# Minibinder mutations against a Methylophilus Lrp/AsnC domain

The binder covers a largely hydrophobic patch of an Lrp/AsnC ligand binding domain-containing protein from Methylophilus, formed by a strand edge, the loop after it, a neighbouring helix and the N-terminus. All structures and outcomes here are computed predictions, not assay results.

Target: MMTCIMLVNAERQQMATVAETLASLAQVTEVYSVSGQYDLVAVIQVTGPEALSALVTHQLAAISGIVRTETMLSLRSYRKQDLDAMFDIGSS

Starting binder, 86 residues: PPLLAAAPGNNVTLRRYVEDEEDEEYENYVFLIYDAETDEVLAGISAEEWRKVMEMLEEFGSAPVLIDGLRFEFWLEDGPVYVRLL

Co-folded model of the target and the binder:
């Protein structure tokens, strides 16, 4: 499993529709409205680069209102719940 | 030499981690990324993590990669793997 972070710019009139459509995809776990150069951030879980390529070329390409995307491999992630579980395992 | 590849204008260098009996801090890593000016370690990459990077490079030729809040771009040319900090 690979976690990817996708940065999205969307047309102003379609922002909510783009966000909702992205969040409906099986590979997308979260979508955030953000400020700065990009409008939305999507968290993606895929089995590998071939699945990511298929997502982008087939499913994302079909979404009206996406202006551009940039997708990064998130190589390492930290969650508070995972960190607490690690410490609890050692303290038992 | 320990360098895998150097690109023009690089702000970082990627080196294979060679295990040293006196340096156990990085024992789970196969590569380290160094700041080119300070020679500080910015990030380490495990064998499993490197496989993911290589899979991305094989599919796309380049990969923007996020490691511990730092953004790197890796790319593959005629053999060497190059990296820069974005």
């Amino acid at each position: 499993m690979m976690t990817c972070i996708m940065l999205v710019n969307a047309e102003r009139q379609q922002m909510a529709t783009v966000a909702e459509t992205l969040a409906s995809l099986a590979q997308v776990t979260e979508v955030y409205s953000v400020s700065g150069q990009y409008d939305l951030v999507a968290v993606i879980q895929v089995t590998g680069p071939e699945a990511l390529s298929a997502l982008v070329t087939h499913q994302l390409a079909a979404i009206s209102g996406i202006v551009r995307t940039e997708t990064m491999l998130s190589l390492r992630s930290y969650r508070k719940q995972d960190l607490d579980a690690m410490f609890d395992i050692g303290s038992s | 030499p320990p360098l895998l590849a150097a690109a023009p204008g690089n702000n970082v260098t990627l080196r294979r981690y060679v295990e040293d009996e006196e340096d156990e801090e990085y024992e789970n890593y196969v590569f380290l990324i160094y700041d080119a000016e300070t020679d500080e370690v910015l990030a380490g990459i495990s064998a499993e993590e490197w496989r993911k990077v290589m899979e991305m490079l094989e599919e796309f030729g380049s990969a923007p990669v996020l490691i511990d809040g730092l953004r790197f771009e890796f790319w593959l040319e005629d053999g060497p793997v190059y990296v820069r900090l974005l």

The binder's strand 4 pairs with the target backbone at L73 and L75, while its helix 1 lies across target M2, P49, L52 and S53. Target R76 and Y78 form a polar flank. Each trial mutates the working design, meaning the best so far, and is compared with it.

## Trial 1: K52→Q

K52→Q, in binder helix 1, scores about level with the starting design. Lysine rests against target M2, and glutamine keeps that contact while also reaching target L75. The positive charge seems dispensable, but the added contact brings no clear gain, so K52 stays.

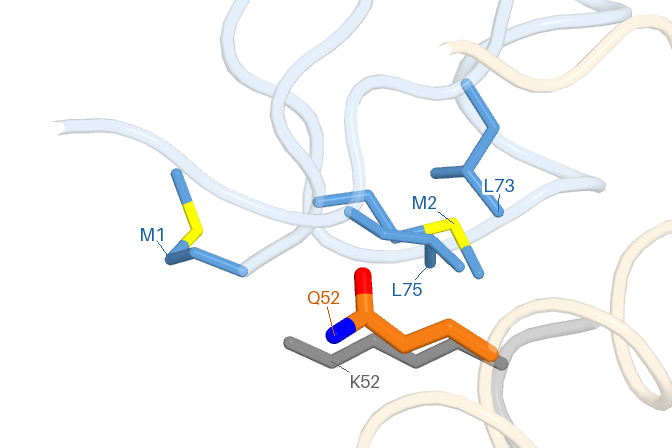
K52→Q near target M1, M2, L73 and L75, with the old side chain gray, the new one orange and target residues blue. Only one of the repeated predictions is pictured each time, with dashes for its possible hydrogen bonds; only those that persist from model to model count as bonds in the text.

## Trial 2: P64→W + V65→L

With P64→W + V65→L, the binder is far inferior by the score. In strand 4, P64 touches target M72 and makes a backbone hydrogen bond with L73, while V65 sits against target L73 and L75. The variant has no reliably predicted binding position. Larger side chains may crowd the paired strands, though neither mutation can be blamed individually.

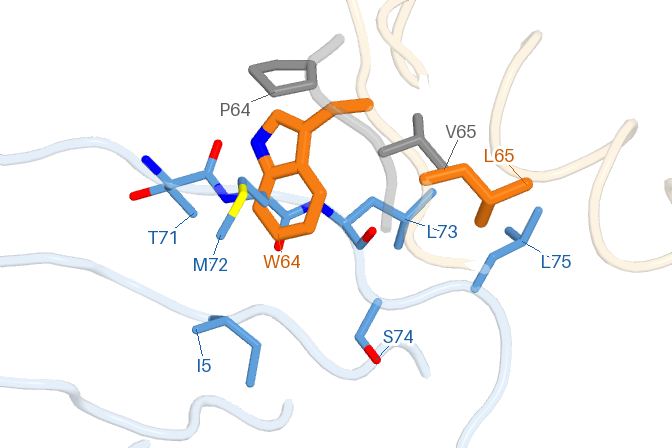
P64→W + V65→L laid onto the earlier design's pose, beside target M72, L73 and L75.

## Trial 3: D68→N

D68→N scores far below the working design. This aspartate, in the loop after strand 4, forms a salt bridge with target R76 and a hydrogen bond with target Y78. With asparagine, the predicted complex becomes uncertain. The two side chains are similar in size and both can hydrogen bond, which points to the lost negative charge.

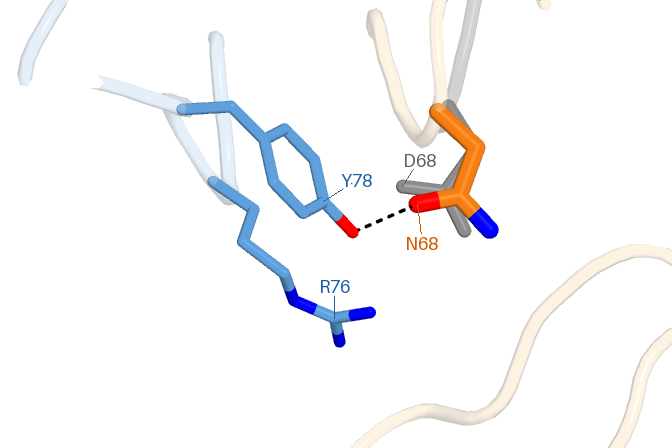
D68→N beside target R76 and Y78.

## Trial 4: L66→M

The strand 4 mutation L66→M is far inferior by the score. L66 hydrogen bonds through its backbone to target L73 and L75, and the methionine variant cannot be placed with confidence. Those contacts do not explain the result, since methionine has the same backbone groups. Perhaps branched leucine holds the strand in shape better.

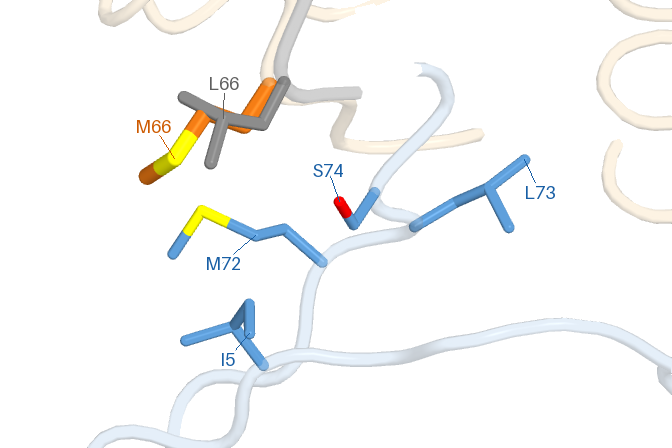
L66→M near target I5, M72, L73 and S74.

## Trial 5: E49→I + E55→A

Together, E49→I + E55→A score well below the working design. In helix 1, E49 lies against target L75 and forms a salt bridge with R76, while E55 touches target M2 and P49. No dependable docking arrangement emerges for the variant. Isoleucine cannot pair with arginine and alanine has little reach, so either change could contribute.

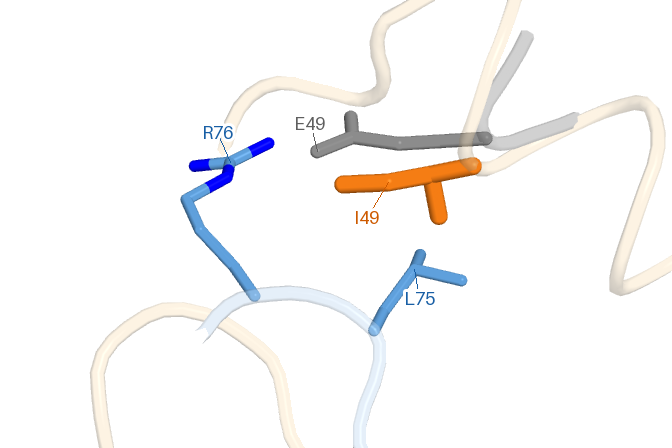
E49→I laid onto the earlier design's pose, beside target L75 and R76.

## Trial 6: D68→L

D68→L falls far below the working design on score. Leucine in this loop can replace neither the salt bridge to target R76 nor the hydrogen bond to Y78, and the binder's placement is again uncertain. A polar and a hydrophobic substitute have now fared alike, suggesting that the carboxylate itself matters.

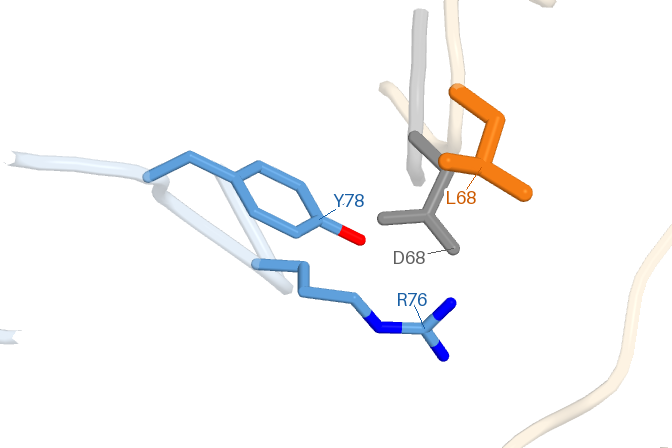
D68→L next to target R76 and Y78.

## Trial 7: A63→I

A63→I, in strand 4, scores above the working design. Alanine makes no consistent contact with the target, whereas isoleucine just grazes target T71 and L73. Such light contact may not be the whole explanation: β-branched residues favor strands, so isoleucine could also steady the edge that pairs with the target. I63 joins the working design.

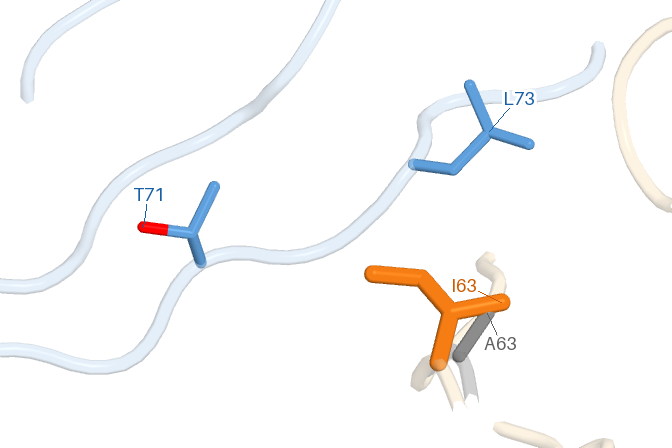
A63→I near target T71 and L73.

## Trial 8: E49→N + F60→W

By the score, E49→N + F60→W is greatly inferior. Both sit in helix 1, where E49 meets target L75 and R76, and F60 nestles against target P49, L52 and S53. The prediction gives no trustworthy complex. Asparagine removes the charge facing R76, and tryptophan may be too large for phenylalanine's place, but these effects cannot be separated.

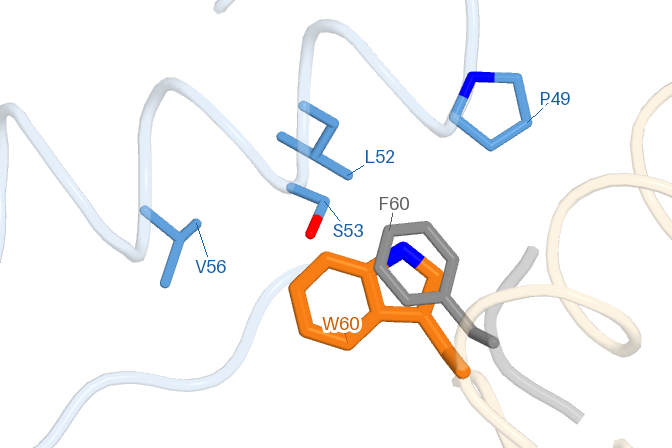
F60→W near target P49, L52, S53 and V56.

## Trial 9: M56→Q + E59→Y

The helix 1 pair M56→Q + E59→Y scores far below the working design. Binder M56 spans target M2, P49, L52 and L73, but glutamine retains only M2 and L73. Tyrosine keeps E59's contacts with target P49 and S53 and lies against E50 without the like charge. Binder K52 also loses target M2. A polar amide in methionine's hydrophobic seat is a plausible cause, although the mutations are not tested separately.

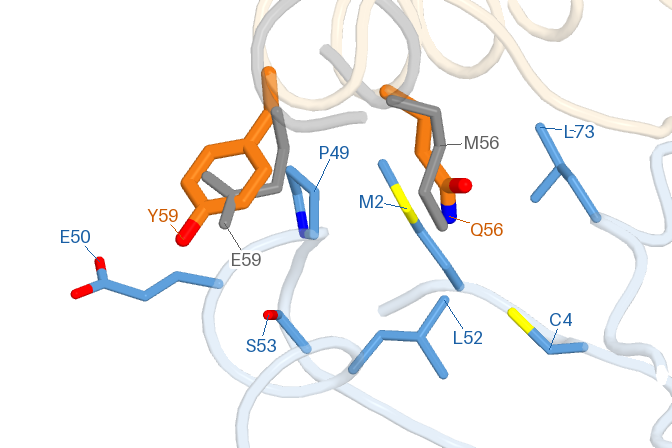
M56→Q + E59→Y among target M2, P49, E50, L52, S53 and L73.

## Trial 10: L70→M

L70→M leaves the score essentially unchanged. Neither leucine nor methionine at this strand 5 position makes lasting contact with the target, so a conservative hydrophobic swap probably has little to alter. The working design keeps L70.

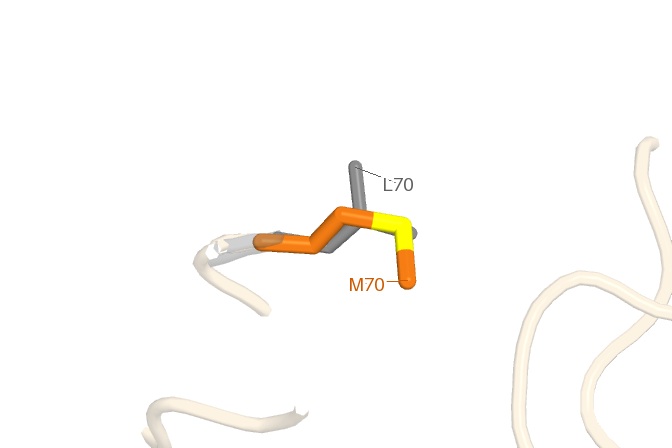
L70→M, with no target residue close enough to be drawn.

## Trial 11: K52→W + R71→T

K52→W + R71→T proves far inferior by the score. Tryptophan in helix 1 still touches target M2, as lysine does, but binder E55 loses its own contact with M2. In strand 5, arginine lies along target M72, which the shorter threonine hardly reaches. Crowding around M2 and thinner coverage of M72 are both possible causes.

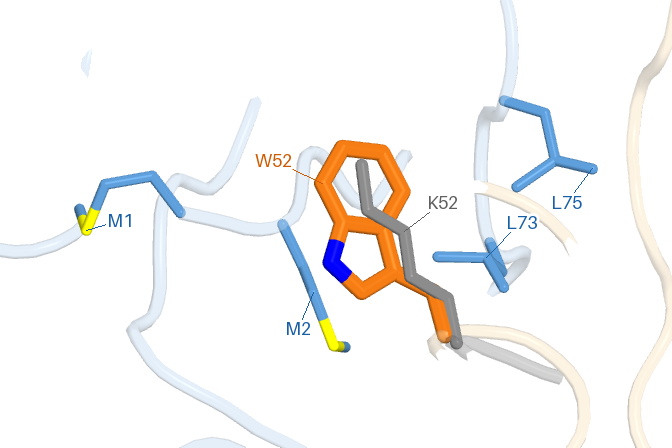
K52→W near target M1, M2, L73 and L75.

## Trial 12: E49→L

On its own, E49→L scores far below the working design. Leucine might seem a good helix 1 partner for target L75, which the glutamate also touches, yet the binder no longer has a convincing predicted position. With nothing else mutated, the missing salt bridge to target R76 is the likeliest reason.

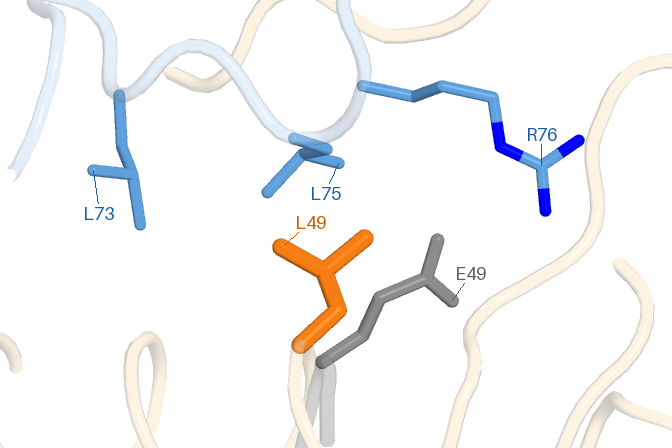
E49→L beside target L73, L75 and R76.

## Trial 13: E55→D + R71→M

The combination E55→D + R71→M is inferior by the score. Aspartate in helix 1 keeps glutamate's contact with target P49 but loses M2, while methionine in strand 5 preserves arginine's contact with target M72. Shorter reach and aspartate's weaker helix preference could explain the drop, as could losing the arginine's charge. Both mutations are discarded.

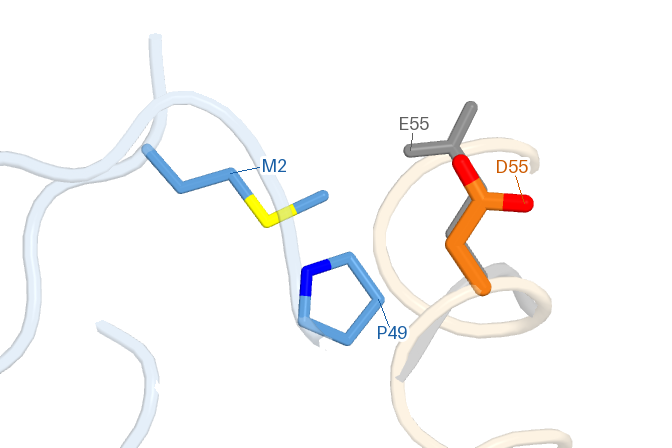
E55→D near target M2 and P49.

## Trial 14: E49→K

E49→K lands far below the working design in score. The helix 1 residue that touches target L75 and pairs with R76 now carries the same charge as that arginine, and the modelled docking is unreliable. Repulsion may contribute, but neutral leucine fares poorly too. What every variant at binder position 49 shares is the loss of the acid.

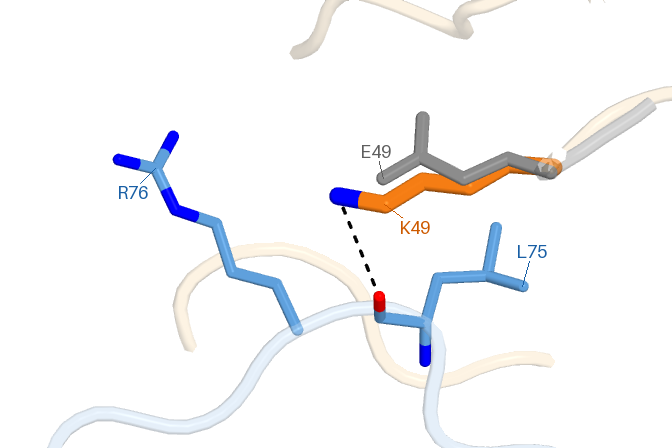
E49→K beside target L75 and R76.

## Trial 15: K52→M + M56→H

For K52→M + M56→H, the score is far inferior. In helix 1, K52 touches target M2, and M56 reaches target M2, P49, L52 and L73. The variant yields no credible placement. Histidine is more polar and rigid than methionine and may suit this patch poorly. That would agree with the glutamine variant in trial 9, though both come with a second mutation.

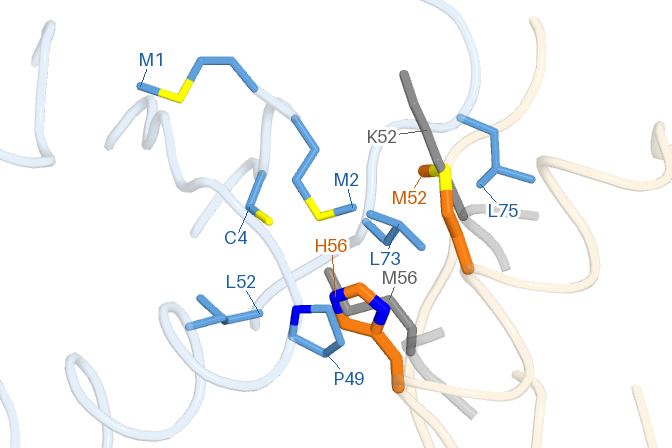
K52→M + M56→H among target M1, M2, P49, L52, L73 and L75.

## Trial 16: Y17→R + E59→Y

Y17→R + E59→Y is superior by the score. Binder position 17, in a loop, has no persistent target contact with either residue. In helix 1, tyrosine lies against target P49, E50 and S53, replacing a glutamate that sits near E50's like charge. Binder R71 also gains a salt bridge with target E70.

Relieved repulsion is a reasonable explanation, but an indirect effect of R17 cannot be excluded. Since Y59 also appears in trial 9, suspicion for that drop falls further on M56→Q. Both new mutations enter the working design.

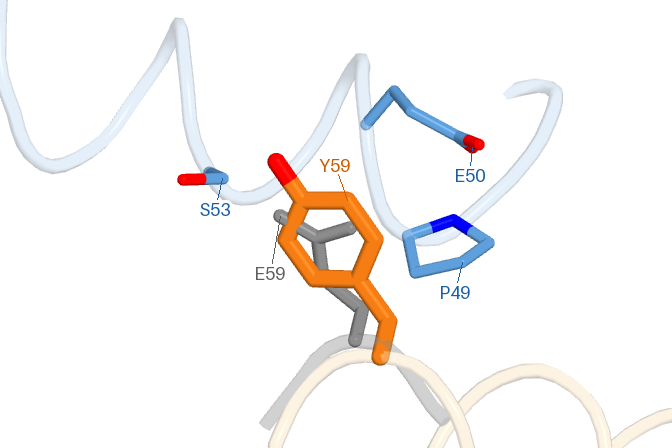
E59→Y beside target P49, E50 and S53.

## Trial 17: F60→R

F60→R scores well below the working design. The phenylalanine ring in helix 1 covers target P49, L52 and S53, whereas arginine only brushes L52. A flexible, charged side chain apparently cannot replace a flat hydrophobic surface here, so F60 stays.

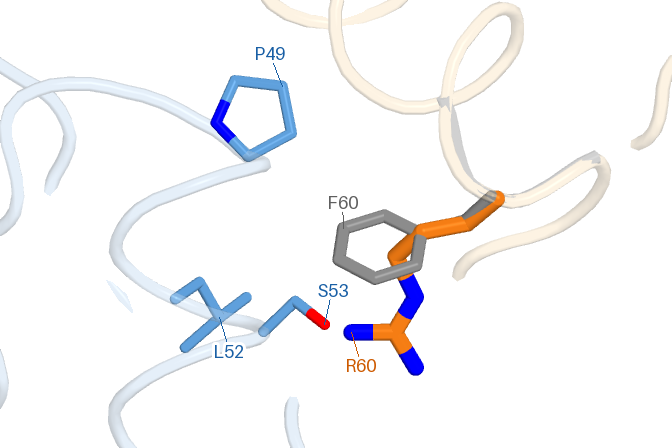
F60→R near target P49, L52 and S53.

## Trial 18: K52→Q

Tried on the updated working design, K52→Q again scores about the same. Glutamine keeps lysine's contact from helix 1 to target M2, this time without reaching L75, and binder E55 now sits near the like-charged target E50. The position seems to accept either long polar residue, and K52 is retained.

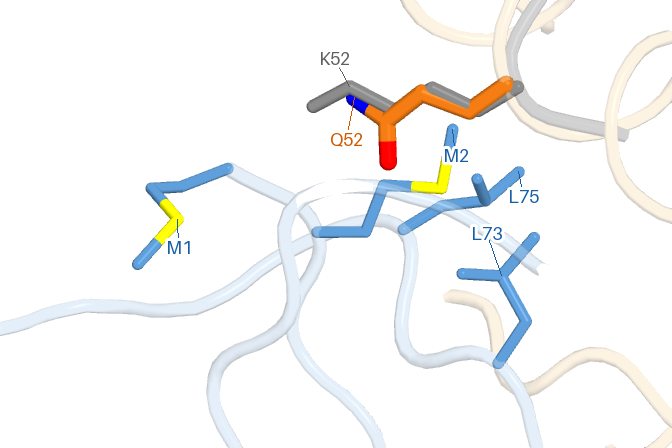
K52→Q near target M1, M2, L73 and L75.

## What this target wants from a binder

The best design carries Y17→R + E59→Y + A63→I. It scores far above the start, and its interface is predicted with confidence.

Final binder: PPLLAAAPGNNVTLRRRVEDEEDEEYENYVFLIYDAETDEVLAGISAEEWRKVMEMLEYFGSIPVLIDGLRFEFWLEDGPVYVRLL

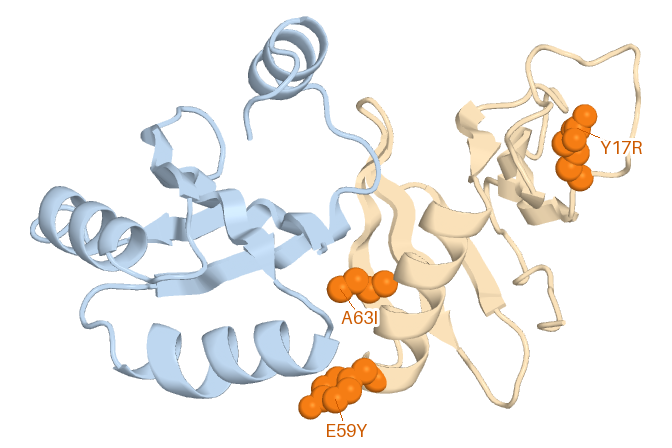
The whole final complex, with the target pale blue, the binder pale orange and side chains that differ from the start as orange spheres.

The predictions favor an intact strand pairing, with binder P64 and L66 hydrogen bonding to the target backbone and V65 and I67 resting against target L75. Isoleucine is preferred to alanine at binder position 63. Enlarging positions 64 and 65 together is disfavored, as is methionine at 66.

Target R76 appears to need acids at both binder positions 49 and 68, since every variant that removes either scores far lower. Both salt bridges persist in the final model, along with binder G44's backbone hydrogen bond to R76, while D68's bond to target Y78 does not.

Over target P49, L52 and L73, the predictions favor hydrophobic coverage from binder M56 and F60. Avoid arginine at 60 and, on evidence from paired mutations only, polar residues at 56. Tyrosine at 59, tested alongside R17, looks a better neighbour for target E50 than glutamate. At the margins, binder position 52 accepts lysine or glutamine, and the long side chains of E55 and R71 are worth keeping, the first reaching target M2 and P49 and the second target E70 and M72.